# A minibinder at the surface of a HAD family hydrolase

The target was a hydrolase of the haloacid dehalogenase (HAD) family from Coriobacteriales. Its binding site combined loops bearing aromatic and charged side chains with a histidine on a strand and a phenylalanine on the following helix.

Target sequence: MRELFDFLLDPQTAVVFDIDGVLAVYEFGTHCHSACPDADWETYVRAHDPYASTRPVPEIQHFVCAKGPTRVYACSVAADFEAPGKRDFVLANYDISPDHIRLVESKPQKMGFLQSVADDLALPRNRVALVEDTVKTLDAACEKGFATVHVTSFFGFGNQRPDA

Starting binder, 84 residues: MILEKLYKVFESFAENVIRKQLDEEKYNKVKNYAKMLFENLFSPGAYSKIAIDILLYTIQEEMEEKLPEEAVEEFVEEMLKVMQ

Computed backbone of the complex, before any changes:
């Protein structure tokens, strides 16, 4: 755990957070968090703000403050009607720069964004870390050479024992 | 004590609900995510439910069938009792 956060806090590491299930967490079983498209989903989002019912993760808030904004990003797949609520939630709850929030149309475009971060910062892929809740997405990023972290690891941030 | 209770609640849920639906590799991944979560959940307050929700979504992603609603409700209720 210490080795992980030493790596993530290293100035030469960029961290890219997913939004749904990572920065913004729904109660399990709600219709509005489903990854599966639903004919009612767009109507629901337009009638309600589903991001009014999500909660940020305090350990991630603390990490973002500790790392600082220059190499922290958020990236998520979002339809046009989801994008404003998703962006607003991140800006309201995390110290992440507005120009570091990228909403894309597909998972392949998410991988493209990870590569663009690596290119822009002149970093190798293994210095761009994706934080995700979806195991298949983490496996795909790992296969492409990116560093990967499951969101559950962040519940250890700030809870380190003093003399290990 | 709290950690042991969390493991007992999770193990009952895992053996009765999850084990039948996952191969050994995936089952071990889920158990490791639960272990990581439980060992770090000494931060009290409203965010304990956040961690349970993340764990349940992680488990559901590995399963083809939906988690039974009654089993999830019981699991959440028992986990929150332990976390109080």
């Amino acid at each position: 755990m210490r080795e992980l956060f030493d790596f993530l806090l290293d100035p030469q590491t960029a961290v890219v957070f997913d939004i749904d299930g990572v920065l913004a967490v729904y109660e399990f079983g709600t219709h509005c968090h489903s990854a599966c498209p639903d004919a009612d989903w767009e109507t629901y989002v337009r009638a309600h703000d589903p991001y009014a019912s999500t909660r940020p993760v305090p350990e991630i808030q603390h990490f973002v403050c500790a790392k600082g904004p220059t190499r922290v990003y958020a990236c998520s797949v979002a339809a046009d009607f989801e994008a404003p609520g998703k962006r607003d939630f991140v800006l309201a709850n995390y110290d992440i720069s507005p120009d570091h929030i990228r909403l894309v149309e597909s998972k392949p475009q998410k991988m493209g964004f990870l590569q663009s971060v690596a290119d822009d910062l002149a970093l190798p892929r293994n210095r761009v870390a994706l934080v995700e809740d979806t195991v298949k997405t983490l496996d795909a990023a790992c296969e492409k050479g990116f560093a990967t972290v499951h969101v559950t690891s962040f519940f250890g941030f700030g809870n380190q024992r003093p003399d290990a | 004590m709290i950690l042991e209770k969390l493991y007992k609640v999770f193990e009952s849920f895992a053996e009765n609900v999850i084990r039948k639906q996952l191969d050994e590799e995936k089952y071990n991944k889920v158990k490791n995510y639960a272990k990581m979560l439980f060992e770090n959940l000494f931060s009290p307050g409203a965010y304990s439910k956040i961690a349970i929700d993340i764990l349940l979504y992680t488990i559901q992603e590995e399963m083809e069938e939906k988690l039974p609603e009654e089993a999830v409700e019981e699991f959440v209720e028992e986990m929150l009792k332990v976390m109080q």

Binder helix 2 initially lay against target Val135, His150 and Phe155, while helix 3 crossed the target loop from Val25 to Phe28. Each variant was made from, and compared with, the best design so far, called the template. All structures and outcomes here came from computed predictions, not from measurements of affinity.

## Around target Phe155

The first variant had alanine in place of Pro44, a helix 2 residue with no steady target contact. Applied to this binder, the mutation was predicted to be highly beneficial for binding, and it was carried forward. Ala44 only grazed target Phe155 and Gly156, but binder Tyr33 and Asn40 gained hydrogen bonds to target His150 and Thr152, respectively, and binder Leu37 moved from target Phe155 to His150. Proline lacks the backbone NH that a helix uses, so alanine probably let helix 2 seat better.

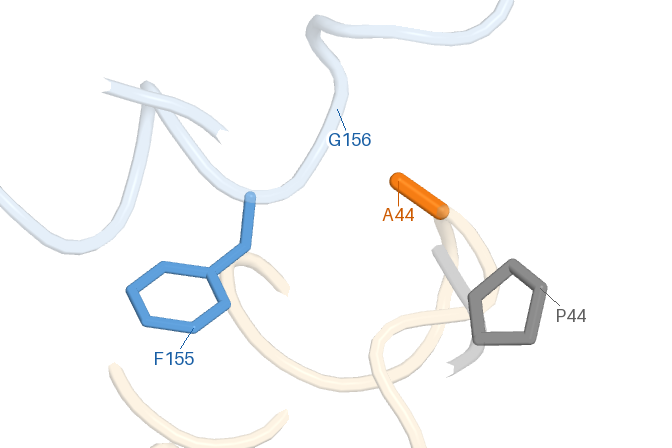
Alanine (orange) in place of Pro44 (gray) beside target Phe155 and Gly156 (blue), with the old binder laid onto the new pose. Dashes in these pictures mark polar contacts in a single prediction; the discussion ignores those that don't recur across predictions.

The next variant had tyrosine in place of Leu41, proline in place of Ala46, histidine in place of Ile50 and glutamate in place of Ala51. All the old residues touched target Phe155, Ala46 only lightly. Leu41 also met target Thr152, and Ile50 target Val25 and Arg55. Following these mutations, the modelled complex was far less stable, and the binder could not be placed reliably. Polar groups may have suited this hydrophobic patch poorly, though no single mutation could be blamed.

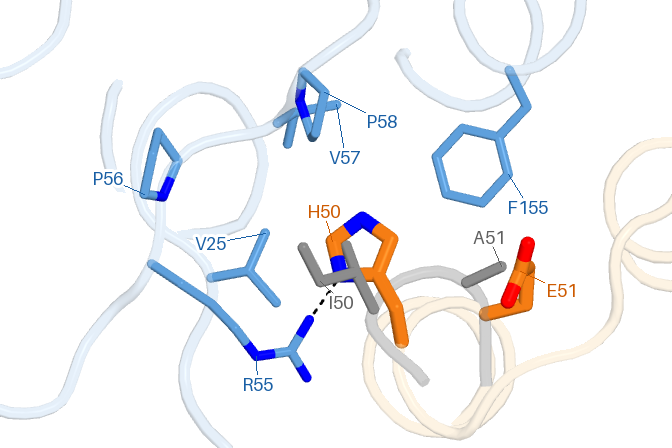
Histidine in place of Ile50 and glutamate in place of Ala51, with target Val25, Arg55 and Phe155.

## Helix 3 and the target's Phe28 loop

Phenylalanine was then tried in place of Gln60, which rested on target Phe28. The predicted effect on binding was a loss. Phe60 still lay against that ring, and binder Tyr57 gained contact with target Asp20, so the contacts did not explain the result.

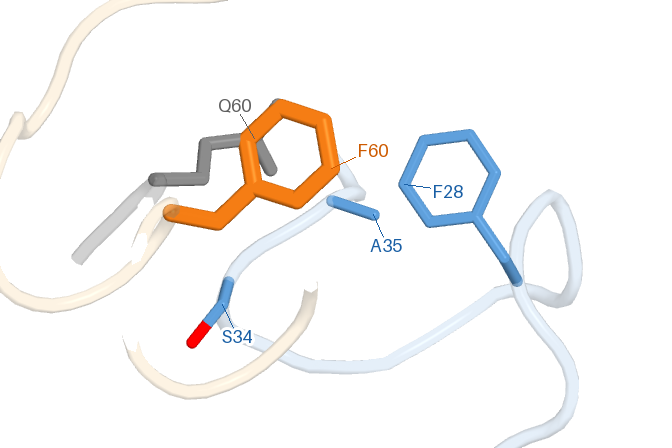
Phenylalanine in place of Gln60, with target Phe28, Ser34 and Ala35.

Another variant had phenylalanine in place of Tyr57, which packed against target Tyr26, Glu27, Phe28 and Cys32 and hydrogen-bonded to the target backbone at Glu27, Gly29 and Thr30. In this binder, the mutation was predicted to benefit binding, and the variant became the template. Phe57 kept the packing without the hydrogen bonds. The ring seemed to be what mattered, and here the hydroxyl may not have repaid the cost of leaving water.

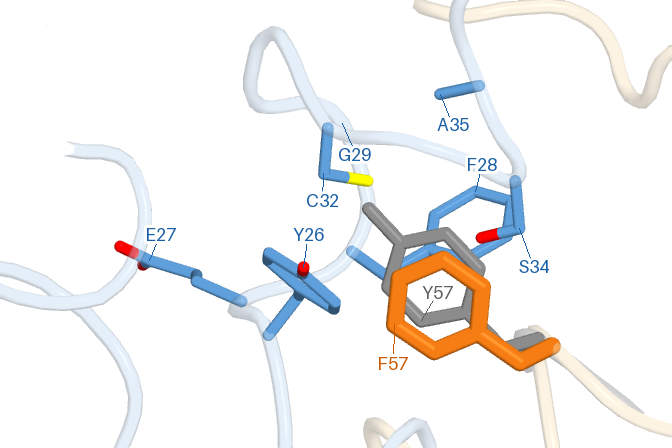
Phenylalanine in place of Tyr57, with target Tyr26, Glu27, Phe28 and Cys32.

Next came tyrosine in place of Leu37, phenylalanine in place of Asn40, isoleucine in place of Asp53 and methionine in place of Phe57. Leu37 had touched target His150 and Thr152, and Asn40 had hydrogen-bonded to the latter. Asp53 had bonded to the backbone of target Phe28 and formed a salt bridge with target Arg55, while Phe57 lay along the loop. After these mutations, the computed complex was much less stable, with no dependable binding geometry. Losing polar anchors together with an aromatic ring was a plausible cause.

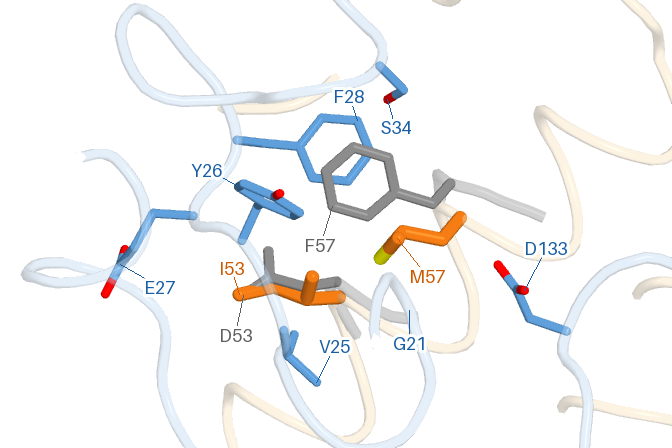
Methionine in place of Phe57 and isoleucine in place of Asp53, with target Tyr26, Glu27 and Phe28.

Glutamate was put in place of Ile50, which leaned on target Val25 and Arg55. The prediction for binding was a large loss. Glu50 touched the same residues but formed no salt bridge with the arginine. This spot probably preferred a nonpolar partner for the valine and the arginine's hydrocarbon stem.

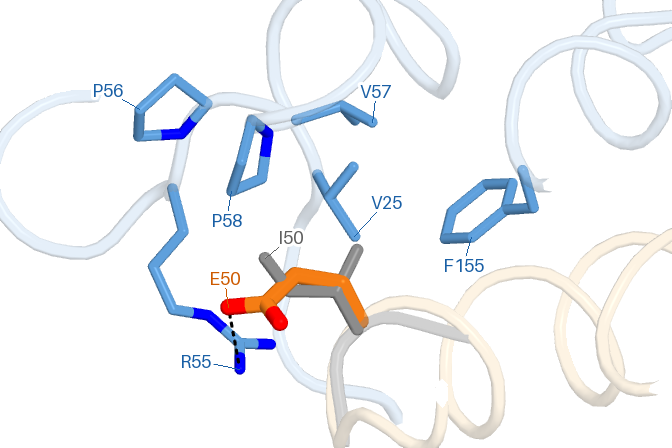
Glutamate in place of Ile50, with target Val25, Arg55 and Phe155.

The following variant had arginine in place of Gln60, the neighbor of target Phe28. Applied to this template, it was predicted to be strongly detrimental to binding. Arg60 touched target Ala35 instead, and binder Leu41 left target Phe155. These shifts may have outweighed the gains, which included a salt bridge from binder Glu65 to target Lys136.

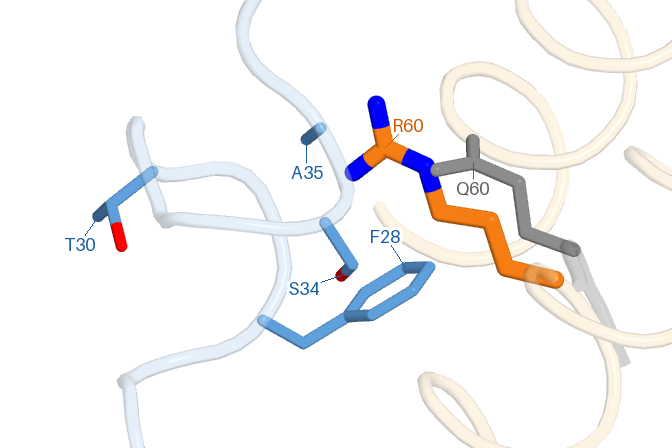
Arginine in place of Gln60, with target Phe28, Ser34 and Ala35.

Glutamate in place of Asp53 lengthened the side chain that linked target Arg55 with the backbone of target Phe28. Following this mutation, the modelled complex was far less stable. Glu53 lost both the salt bridge and the hydrogen bond, and sat near the like charge of target Glu27. The position apparently depended on aspartate's short reach as well as its charge.

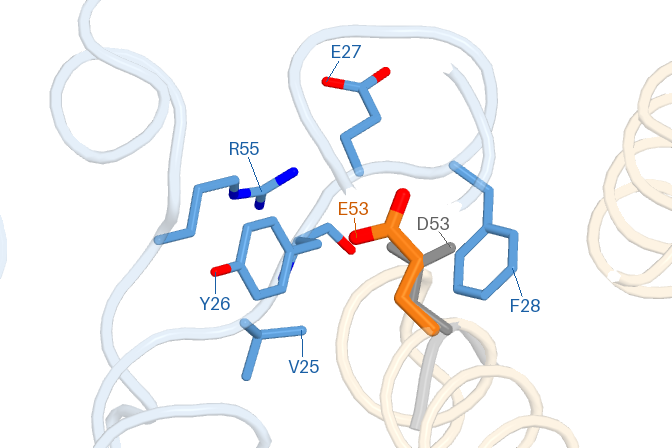
Glutamate in place of Asp53, with target Glu27, Phe28 and Arg55.

## From target Asp133 across the helix 3 face

Aspartate in place of Glu61 shortened a side chain that hydrogen-bonded to target Thr134 near target Asp133. The predicted effect on binding was essentially no change, and the template kept Glu61. Asp61 lost the hydrogen bond and stayed near the like charge, suggesting that this bond contributed little.

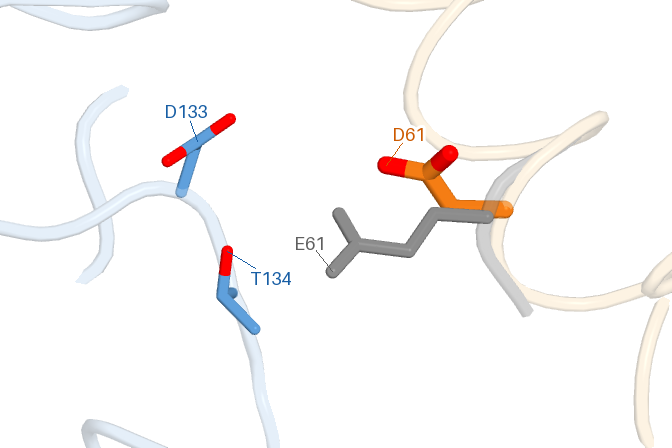
Aspartate in place of Glu61, with target Asp133 and Thr134.

A broader variant had methionine in place of Leu37, tyrosine in place of Asp53, asparagine in place of Phe57 and arginine in place of Gln60. Leu37 had met target His150 and Thr152, and the others all touched target Phe28. Together, the mutations were predicted to be detrimental to binding. Met37 kept its partners, while Asn57 and Arg60 found hydrogen bonds to the target backbone. However, Tyr53 lacked aspartate's polar links, Asn57 covered less of the loop, and binder Lys49 lost its salt bridge to target Glu27. Any of these could have contributed.

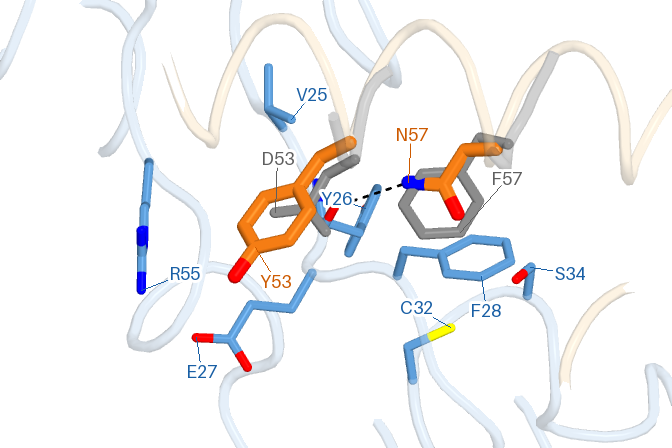
Tyrosine in place of Asp53 and asparagine in place of Phe57, with target Tyr26, Glu27, Phe28 and Arg55.

Then came phenylalanine in place of Tyr33, threonine in place of Ala44, tyrosine in place of Phe57 and valine in place of Thr58. Tyr33 had touched target Val135 and hydrogen-bonded to target His150, Phe57 had lined the loop, and Ala44 and Thr58 had only brushed the target. With these mutations, the computed complex was less stable. Val58 packed against target His150, but Phe33 could not hydrogen-bond to it and binder Leu37 drew away. Tyr57 shifted toward target Asp20, Gly21 and Asp133. A poorer fit around the histidine was one possible reason.

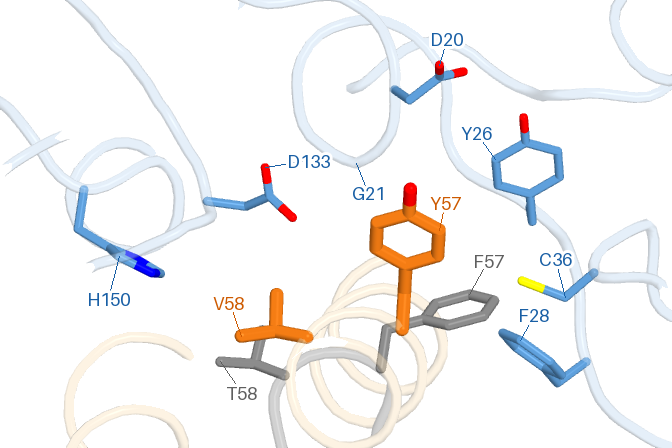
Tyrosine in place of Phe57 and valine in place of Thr58, with target Tyr26, Phe28, Asp133 and His150.

Another variant had arginine in place of Ser48, glycine in place of Lys49, tryptophan in place of Leu56 and tyrosine in place of Glu62. In that order, the old residues had skimmed target Phe155, paired with target Glu27, and rested on target Phe28 and Val135. The binding prediction was a large loss, and no trustworthy arrangement of the complex emerged. Glycine may have loosened helix 3 while removing a salt bridge, or the bulkier residues may have crowded the interface.

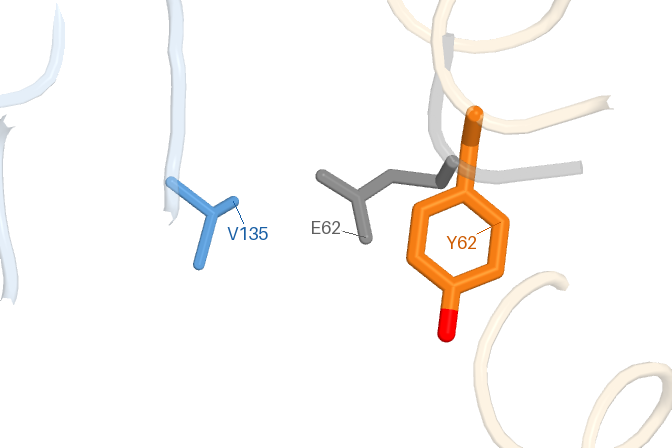
Tyrosine in place of Glu62 beside target Val135, with the variant laid onto the earlier design's pose.

The next had glutamine in place of Met1, tyrosine in place of Phe57, alanine in place of Thr58 and arginine in place of Gln60. Met1 had no lasting target contact, Thr58 grazed target Asp133 and His150, and Phe57 and Gln60 both met target Phe28. Applied to this binder, the set was predicted to be beneficial for binding, and all of it entered the template. Tyr57 hydrogen-bonded to the backbone of target Thr30, Arg60 touched both target Phe28 and Ala35, and binder Tyr33 gained a hydrogen bond to the backbone of target Asp133. Individually, Tyr57 and Arg60 had each fared worse than the residues they now replaced. The smaller Ala58 might have let the helix settle differently, but no variant isolated it.

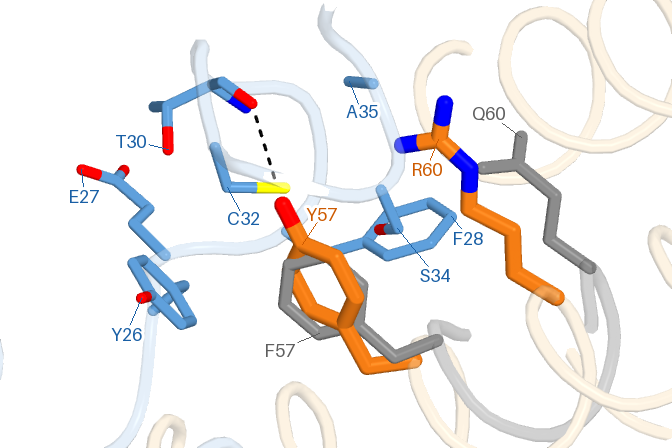
Tyrosine in place of Phe57 and arginine in place of Gln60, with target Tyr26, Phe28, Thr30 and Ala35.

On this template, glutamate was again put in place of Ile50, which still lay against target Val25 and Arg55. Following the mutation, the modelled complex was less stable. Glu50 kept those neighbors and the preceding binder loop gained backbone hydrogen bonds to the target, but binder Lys49 lost its salt bridge to target Glu27. As before, a carboxylate seemed ill suited to this nonpolar contact.

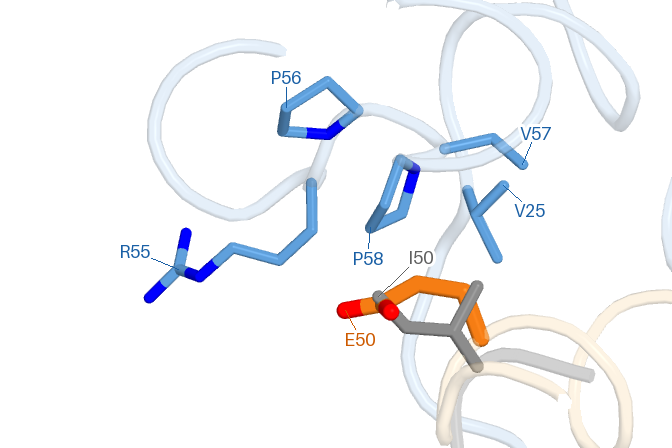
Glutamate in place of Ile50, with target Val25, Arg55 and Pro58.

## Helix 1, helix 2 and target His150

Glutamate was tried in place of Gln21, a helix 1 residue without persistent target contact. The prediction for binding was about the same, and the template was retained. Glu21 also stayed clear of the target, which probably explained why its charge mattered little.

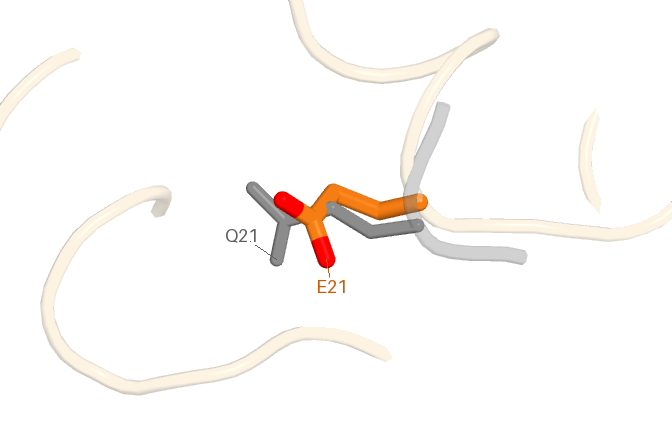
Glutamate in place of Gln21, with no target residue close enough to be drawn.

Aspartate was put in place of Leu37, which sat against target His150 and Thr152. In this binder, the mutation was predicted to be detrimental to binding. Asp37 still touched the threonine but exchanged packing on the histidine for a hydrogen bond, which probably did not offset the cost of partly burying a charge.

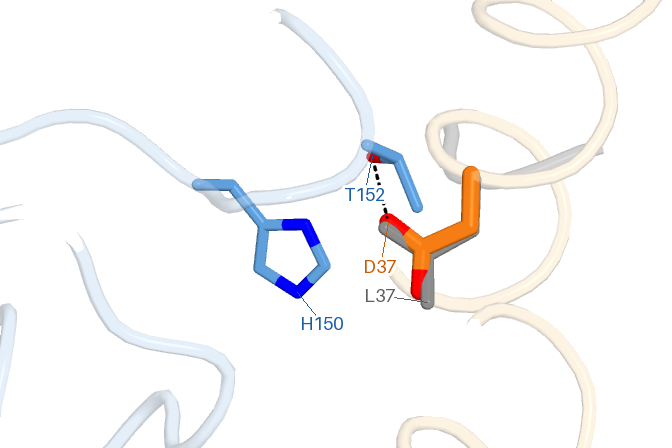
Aspartate in place of Leu37, with target His150 and Thr152.

## The interface as a whole

The best design carried glutamine in place of Met1, alanine in place of Pro44, alanine in place of Thr58 and arginine in place of Gln60, with position 57 back at tyrosine. It was predicted to bind far better than the starting binder, and its interface was modelled with confidence.

Final binder: QILEKLYKVFESFAENVIRKQLDEEKYNKVKNYAKMLFENLFSAGAYSKIAIDILLYAIREEMEEKLPEEAVEEFVEEMLKVMQ

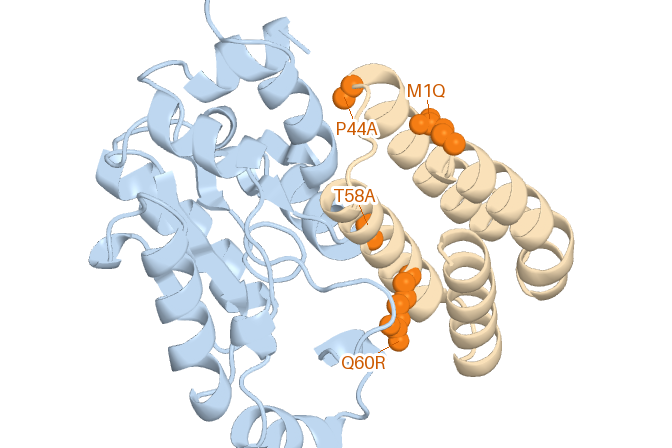
The whole final complex, with the target pale blue, the binder pale orange and the side chains that differ from the start as orange spheres.

The predictions favored a binder that covered both target phenylalanines with largely nonpolar side chains. Binder Leu41, Ala44, Ala46, Ala51 and Ile54 surrounded target Phe155, while binder Leu56, Tyr57, Arg60 and helix 4 gathered around target Phe28. Single mutations supported alanine over proline at binder position 44, hydrophobic residues at 37 and 50, and the short aspartate at 53 to reach target Arg55 and the loop backbone. Every template kept an aromatic ring at 57, and every improved one had hydrogen bonds from binder Tyr33 and Asn40 to target His150 and Thr152.

The predictions disfavored acids at binder positions 37 and 50, a longer acid at 53 and phenylalanine at 60. They also argued against arginine at 60 on its own, favoring it only in combination with Gln1, Tyr57 and Ala58.